Biochemist: The target is a Paenibacillus thiol-disulfide isomerase/thioredoxin: MNRIDNQQQFQDEIAQDKYTIMKFDATWCPDCKNLDRFIGDIVSEHKDKSFFAVDSEQFDTLAEKYDVRGIPSLLVFRNGQKLDHLHSKFAKTPTQIREYLNKLAVSSAGK

The starting binder is a nanobody of 126 residues: QVQLVESGGGLVQPGGSLRLSCAASGFTFDPDTIRYLGWFRQAPGQGLEAVAAIDVETGNTYYADSVKGRFTISRDNSKNTLYLQMNSLRAEDTAVYYCAAPPRGWYSIRRPDVYWGQGTLVTVSS

Folding the sequences together gives this model.
């Protein structure tokens, strides 16, 4: 999963006309390390979407702006708008992540 | 009155062991209040480094690569105490060690609502 390197890249990626999933994490976060062990397979199942990791320590202003209330969190964007938010309480197991992303795929990217 | 107090630091020779304790008072290790417990360290003239952390709810752990296989984080909820077992100590482990208790809704250790201890000095020298 590619990492966001700067704020302009974040803005450019969320502006795309497709679902862009921003995973907020930190290097010291135990649940984030656990998620990293399995998220790659799940990402490969959703090639219709873009996925990026965002360091919440480095980008604390983005974390604050988009109401990140714990890590890891998955935030869903399209056309510059935050559409949905999977809070850290529900972002801990492969089943939780797969079910969440499959719901988005079933709903279609829209036109 | 929330307080974290570290103990167990001191002078030790390379290859030695120490066990750090962090006693909490004024709160309990309850997932509804505290999400993570962690050990951080600061060597002289260096920035703060995350050493180890544990999720109160899941038990998942993090270890810095520099300490994997040598350090073990654990806790005893009945004693309200977090531990760091440090084995095979090296000179580069010399630092002030802090425990921290980031509350729920945490995304950064720099938030003002993170609880920090005062620190305990570990010196590894022959």
């Amino acid at each position: 999963m590619n990492r966001i390197d700067n704020q302009q890249q974040f803005q450019d990626e969320i502006a795309q006309d497709k679902y862009t999933i921003m995973k907020f994490d930190a290097t010291w976060c135990p649940d984030c390390k656990n998620l990293d062990r399995f998220i790659g397979d799940i990402v490969s199942e959703h090639k219709d979407k873009s996925f990026f990791a965002v360091d919440s320590e480095q980008f604390d202003t983005l974390a604050e702006k988009y109401d990140v209330r714990g890590i890891p969190s998955l935030l869903v964007f399209r056309n510059g708008q935050k559409l949905d938010h999977l809070h850290s309480k529900f972002a801990k197991t492969p089943t939780q992540i797969r079910e969440y992303l499959n719901k988005l795929a079933v709903s279609s990217a829209g036109k | 009155q929330v307080q974290l107090v570290e103990s167990g630091g001191g002078l030790v020779q390379p290859g030695g062991s120490l066990r750090l304790s962090c006693a909490a008072s004024g709160f309990t290790f309850d997932p509804d209040t505290i999400r993570y417990l962690g050990w951080f360290r600061q060597a002289p003239g260096q920035g703060l480094e995350a050493v180890a952390a544990i999720d109160v709810e899941t038990g998942n752990t993090y270890y810095a690569d520099s300490v994997k296989g040598r350090f073990t984080i654990s806790r005893d909820n009945s004693k309200n105490t977090l531990y760091l077992q440090m084995n095979s100590l090296r000179a580069e482990d010399t630092a002030v060690y802090y425990c921290a208790a980031p509350p729920r809704g945490w995304y950064s250790i720099r938030r003002p609502d993170v609880y920090w201890g005062q620190g305990t000095l570990v010196t590894v020298s022959s």

Which part of the target are we looking at?

Structural biologist: The site includes target residues Thr27 to Asn34, where a loop runs into a helix, parts of the stretch from Ser56 to Pro72, and the loop residues Ser88, Lys89 and Lys92. Numbering is sequential along each chain, with no antibody scheme. All structures and binding outcomes here are computed, not measured. Each mutant is compared with the template, the best design so far.

Biochemist: What does T61I/R110K do, with one mutation in CDR2 and one in CDR3?

Structural biologist: Predicted affinity is about the same, so the starting design remains the template. Position 61 loses a hydroxyl and position 110 keeps its positive charge. Neither design can be placed reliably on the target, so there are no contacts to interpret.

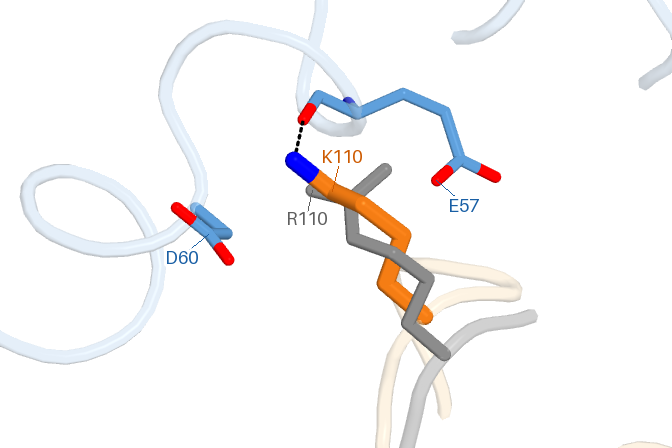
R110K near target Glu57 and Asp60, with the old side chain gray, the new one orange and target residues blue. Here and below, any dashes link polar atoms that lie close in one sampled model; only those that persist from model to model count as bonds in the text.

Biochemist: And N60V, in CDR2?

Structural biologist: Predicted binding is weaker. A polar amide gives way to a branched hydrophobic side chain, but the binder's placement is still too uncertain to say why that matters.

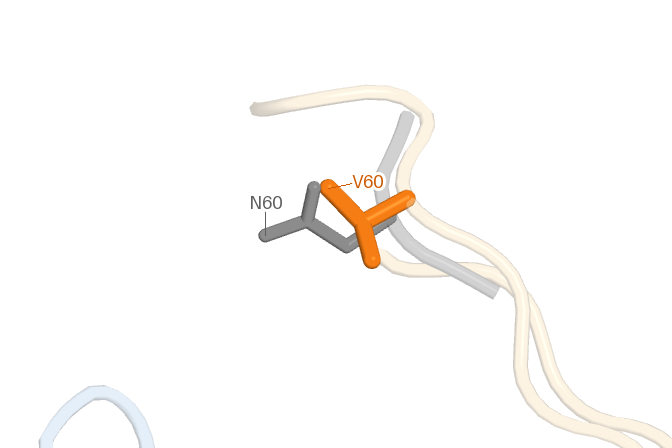
N60V, with the old binder laid onto the new pose and no target residue close enough to draw.

Biochemist: What about N60Q, which keeps the amide?

Structural biologist: It is also predicted to impair binding, and Asn60 stays. Glutamine is one methylene longer, so reach may matter, though there is no dependable pose to support that idea.

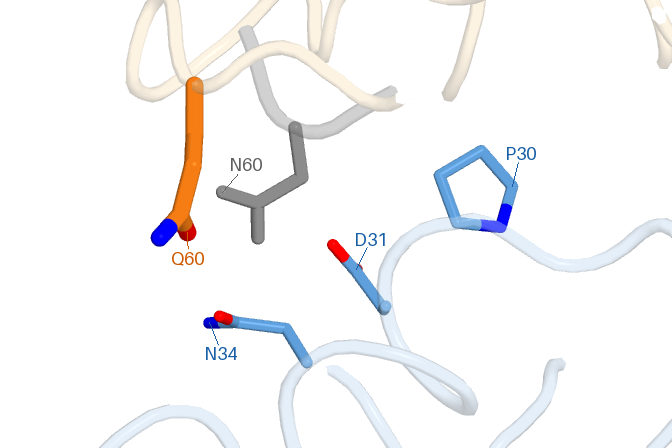
N60Q with target Pro30, Asp31 and Asn34.

Biochemist: How does D55S fare, in the same loop?

Structural biologist: Predicted affinity rises sharply, and this mutant becomes the template. The binder now has a well-defined pose, in which its Ser55 hydrogen bonds to target Asp31. The likely explanation is that aspartate put one negative charge against another, whereas the small, neutral serine can donate a hydrogen bond to the target's carboxylate.

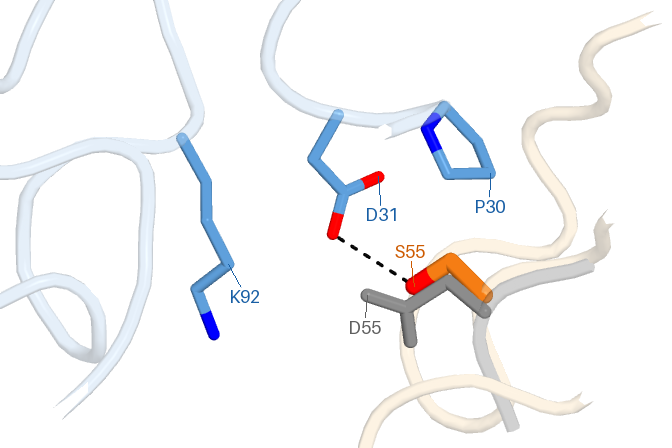
D55S with target Pro30, Asp31 and Lys92.

Biochemist: With Ser55 in place, what does S108R do in CDR3?

Structural biologist: It is predicted to weaken binding. Binder Ser108 hydrogen bonds to target Glu57, while arginine instead forms a salt bridge with target Asp60. Meanwhile, binder Arg35 loses its salt bridge to target Asp31, along with its packing and backbone hydrogen bond at Ser88. The new charge pair apparently does not repay the disturbance.

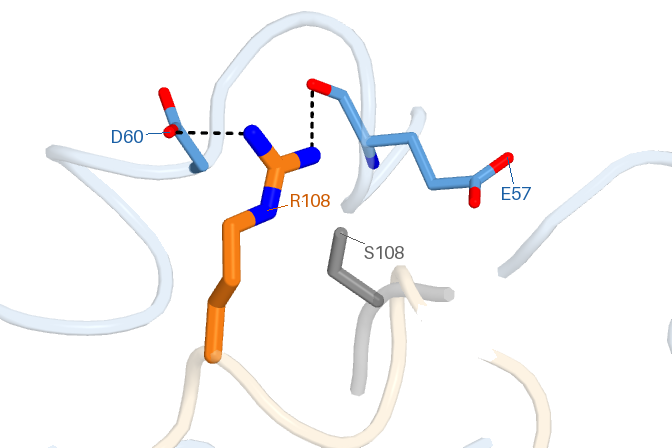
S108R with target Glu57 and Asp60, the old binder laid onto the new pose.

Biochemist: And next door, I109H?

Structural biologist: Predicted affinity falls. Histidine keeps this position's backbone hydrogen bond to target Glu57 and adds another hydrogen bond and packing there, so the local contacts do not explain the result. The cost may lie farther away, where binder Arg35 loosens its hold on target Ser88 and the binder's own Glu57 stops resting against target Lys92.

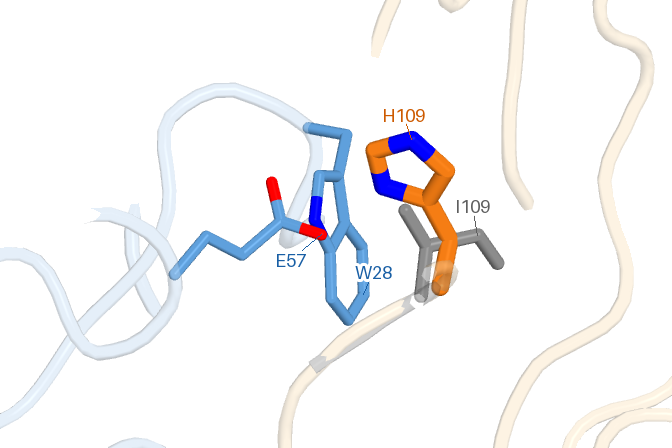
I109H with target Trp28 and Glu57.

Biochemist: What happens with Y62R/S108T, across CDR2 and CDR3?

Structural biologist: Predicted binding is much weaker. Binder Tyr62 lies against target Thr27, Trp28, Pro30 and Lys33. Arginine retains most of that packing and bonds to the Thr27 backbone, but brings a positive charge near Lys33, as binder Lys68 now does too. Thr108 touches target Glu57 without serine's hydrogen bond, and binder Arg35 loses polar links to target Asp31 and Ser88. Repulsion is plausible, but the two mutations' effects cannot be separated.

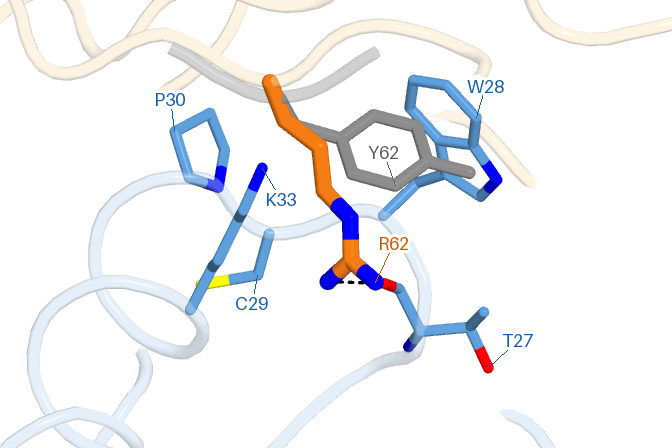
Y62R with target Thr27, Trp28, Cys29, Pro30 and Lys33.

Biochemist: Back in CDR3, how about I109N?

Structural biologist: That mutation is predicted to impair binding. The backbone hydrogen bond to target Glu57 disappears, and asparagine finds no lasting partner. The pose shifts, bringing binder Trp106 against target Ser56, Glu57 and Val68, while binder Arg35 loses contacts with target Asp31 and Ser88. Together with the histidine mutant, this suggests that position 109 prefers a hydrophobic side chain.

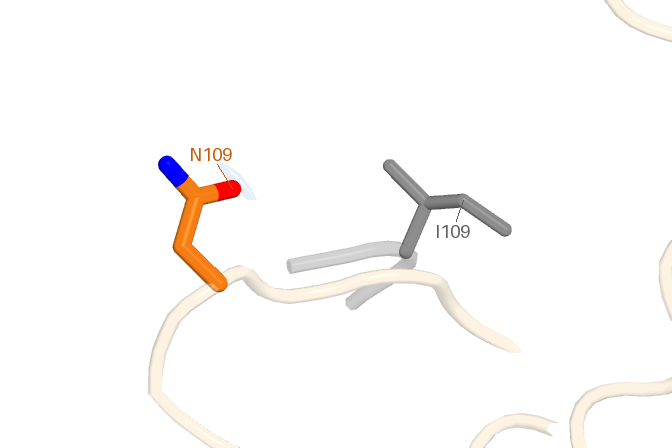
I109N, with the old binder laid onto the new pose and no target residue near enough to show.

Biochemist: What about Y36W/Y62M, in CDR1 and CDR2?

Structural biologist: Predicted affinity falls steeply. Binder Tyr36 lies along target Trp28 to Asp31 and hydrogen bonds to Asp31 and the Ile71 backbone. Tryptophan loses those bonds and the Trp28 contact. Met62 trades target Thr27 for Cys29, and binder Arg35 again loses its salt bridge. Binder Ala53 and Ala64 now meet target Trp28, apparently without compensating. Either mutation could be responsible.

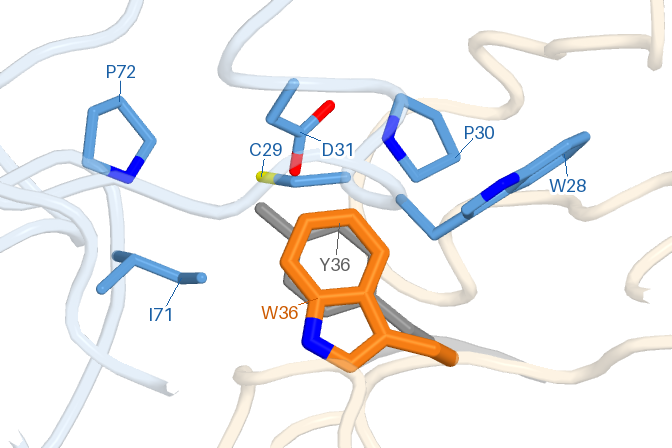
Y36W with target Trp28 to Asp31, Ile71 and Pro72.

Biochemist: And R35D/V56A, in those same loops?

Structural biologist: Predicted binding hardly changes, and the template stays. Binder Arg35 has a salt bridge to target Asp31 and hydrogen bonds to Ser88, whereas aspartate only grazes target Gly70. Position 56 makes no persistent contact in either form. The arginine's contacts may be worth less than they appear, unless the alanine offsets their loss.

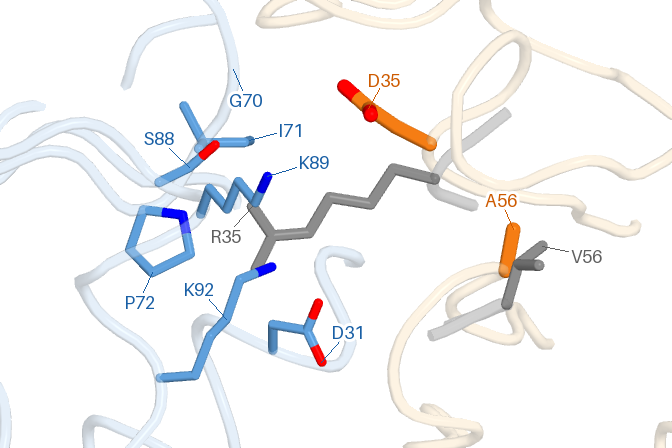
R35D/V56A with target residues including Asp31, Gly70, Ser88 and Lys92.

Biochemist: What does N60S do on this template?

Structural biologist: It is predicted to weaken binding. Binder Asn60 sits against target Pro30 and Asn34 and hydrogen bonds to Asp31. The shorter serine keeps only the Pro30 contact, and binder Arg111 loses a salt bridge to target Glu64. Asparagine seems to offer a combination of length and polarity that valine, glutamine and serine each miss.

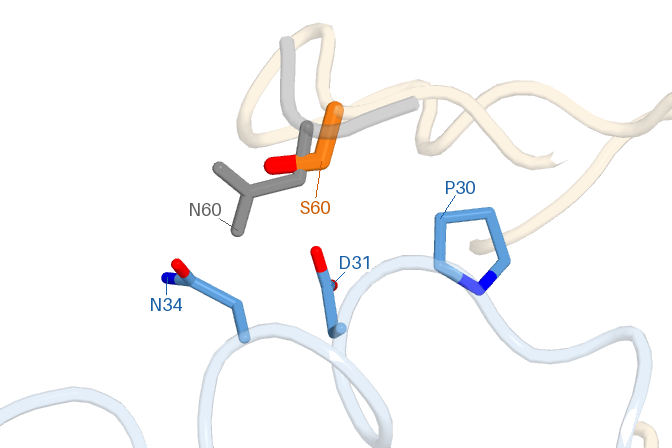
N60S with target Pro30, Asp31 and Asn34.

Biochemist: How about T58K, also in CDR2?

Structural biologist: Predicted binding is weaker. Binder Thr58 nestles against target Asp31 and hydrogen bonds to it. Lysine might seem a natural partner for that acid, yet it only brushes Asp31 and target Lys92, and binder Arg35 loses contacts with target Ser88. A short hydrogen bond donor probably fits here better than a long, flexible cation.

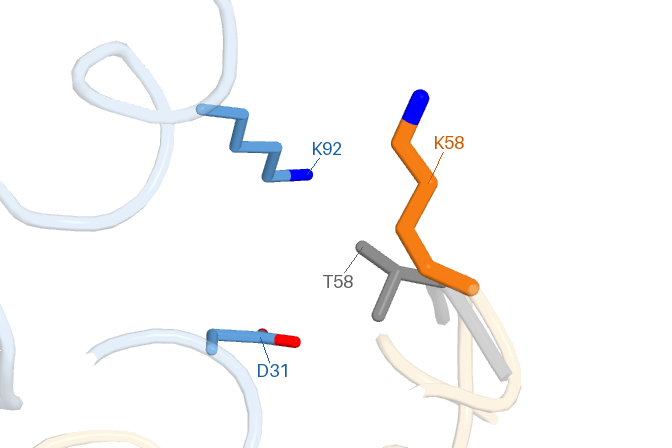
T58K with target Asp31 and Lys92.

Biochemist: Returning to CDR1, what comes of Y36N?

Structural biologist: Predicted affinity is roughly unchanged, so Tyr36 stays. Asparagine gives up tyrosine's packing and hydrogen bonds for a faint contact with target Pro30. Binder Arg35 also loses its salt bridge and sits near positively charged target Lys92, while binder Trp106 gains packing on target Ile71. The contacts do not explain why so much loss is tolerated.

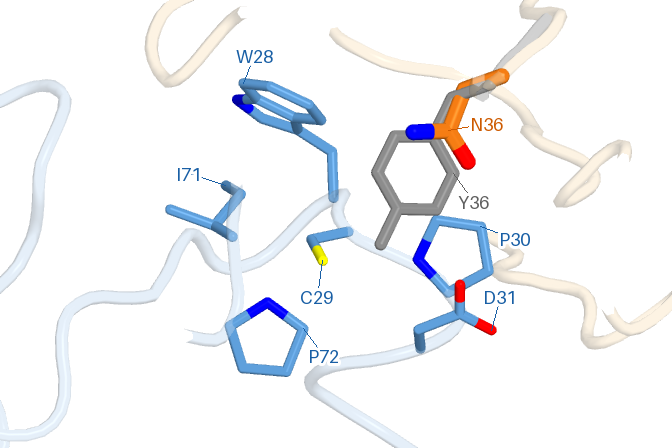
Y36N with target Trp28 to Asp31, Ile71 and Pro72.

Biochemist: And W106G, in CDR3?

Structural biologist: It is predicted to improve binding, and Gly106 joins Ser55 in the template. Binder Trp106 leans on target Trp28, while glycine only skims target Gly70 and Ile71. The salt bridge from binder Arg111 to target Glu64 also goes, so contacts alone do not account for the gain. Perhaps removing the bulky ring, or freeing the backbone, lets the loop settle more comfortably.

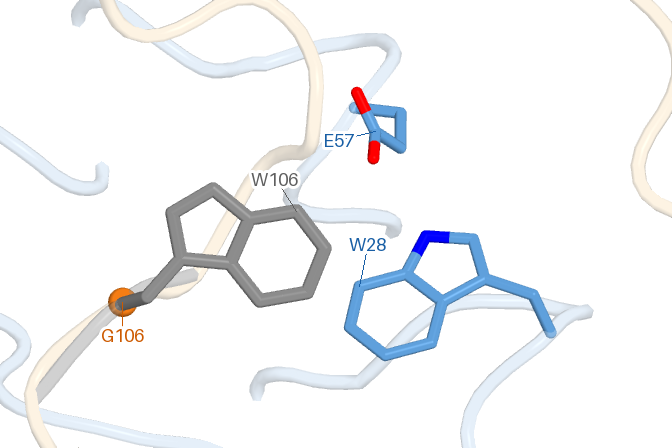
W106G with target Trp28 and Glu57.

Biochemist: What does R35E/P102I do, in CDR1 and CDR3?

Structural biologist: Predicted binding is stronger, and both mutations enter the template. Glu35 exchanges arginine's salt bridge with target Asp31 for one with Lys92 and keeps a hydrogen bond to Ser88, although its charge now lies near Asp31. Ile102 packs against target Trp28, which proline scarcely reaches. Target Lys92 also gains contacts with binder Tyr36 and Thr58, while losing its salt bridge to binder Glu57. The new charge pairing, the hydrophobic packing or both could be responsible.

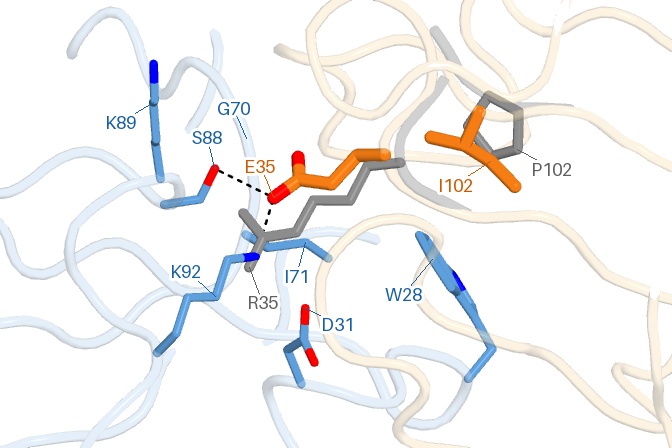
R35E/P102I with target residues including Trp28, Asp31, Ser88 and Lys92.

Biochemist: How does S55E/G106A compare with that template?

Structural biologist: Predicted affinity falls a long way. Glu55 forms a salt bridge with target Lys92, but replaces serine's hydrogen bond to Asp31 with a nearby like charge. Binder Glu35, Tyr36 and Thr58 lose hydrogen bonds too. Ala106, like glycine, makes only glancing contacts. The alanine cannot be cleared of blame, but the result fits the inference from D55S that an acid at 55 conflicts with target Asp31.

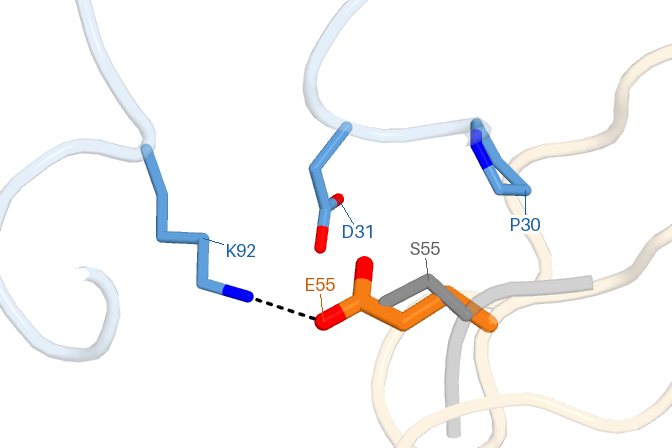
S55E with target Pro30, Asp31 and Lys92.

Biochemist: What about A53M/Y62I, both in CDR2?

Structural biologist: There is little change in predicted binding, and neither mutation is kept. Met53 retains alanine's contact with target Pro30 and extends to Trp28, while Ile62 keeps target Pro30 and Lys33 but lets go of Thr27 and Trp28. Binder Phe40 also leaves Trp28, and binder Arg104 gains a hydrogen bond to target Ser88. The gains and losses may cancel.

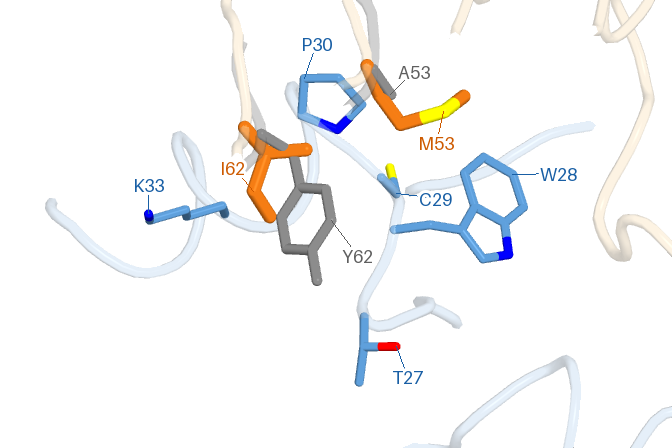
A53M/Y62I with target Thr27, Trp28, Cys29, Pro30 and Lys33.

Biochemist: And Y36W by itself?

Structural biologist: It is predicted to weaken binding greatly. Tryptophan still packs on target Trp28 to Pro30 and bonds to Asp31, but lacks tyrosine's hydrogen bonds to Lys92 and the Ile71 backbone. Binder Glu35 loses its bond to target Ser88, and binder Thr58 its packing on target Asp31 and Lys92. Since the small asparagine is tolerated on an earlier template, excess bulk is a likelier cause than the missing hydroxyl. This mutation may also explain much of the Y36W/Y62M result.

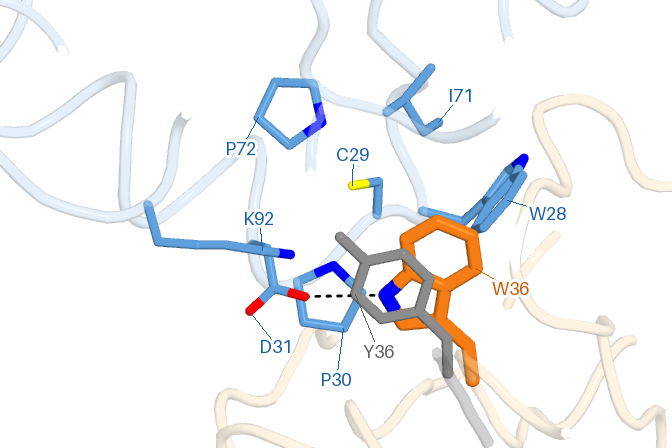
Y36W with target Trp28 to Asp31, Ile71, Pro72 and Lys92.

Biochemist: Which design comes out best overall?

Structural biologist: The one carrying R35E/D55S/P102I/W106G. Its predicted binding is far stronger than the starting design's, and its interface is modelled with confidence.

Its sequence is: QVQLVESGGGLVQPGGSLRLSCAASGFTFDPDTIEYLGWFRQAPGQGLEAVAAISVETGNTYYADSVKGRFTISRDNSKNTLYLQMNSLRAEDTAVYYCAAIPRGGYSIRRPDVYWGQGTLVTVSS

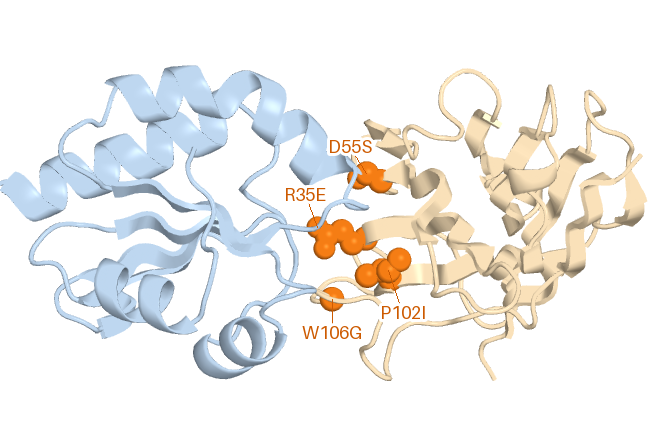
The whole final complex, with the target pale blue, the binder pale orange and side chains that differ from the start as orange spheres.

Biochemist: So what does this target want from a binder?

Structural biologist: The predictions favor neutral hydrogen bond donors around target Asp31, especially the compact Ser55, Thr58 and Asn60 of CDR2. Target Trp28 and Pro30 offer a nonpolar surface, covered by binder Tyr36, Ala53, Tyr62, Ile102, Ile109 and framework Phe40. There is some latitude here, since Y36N and A53M/Y62I are tolerated. Binder Glu35 pairs with target Lys92, though its benefit is seen only together with Ile102.

In CDR3, the predictions favor glycine over tryptophan at 106, serine at 108 to bond with target Glu57, and a hydrophobic residue at 109. Binder Tyr107 lies across target Asp60, Ala63, Glu64 and Val68, and binder Arg110 pairs with target Glu57 and Asp60, although no mutant isolates their contributions.

The main things to avoid are an acid at binder position 55 and tryptophan at 36. Long cations at 58 or 108 also lower predicted affinity despite the target acids nearby, so a complementary charge seems useful only when the side chain fits.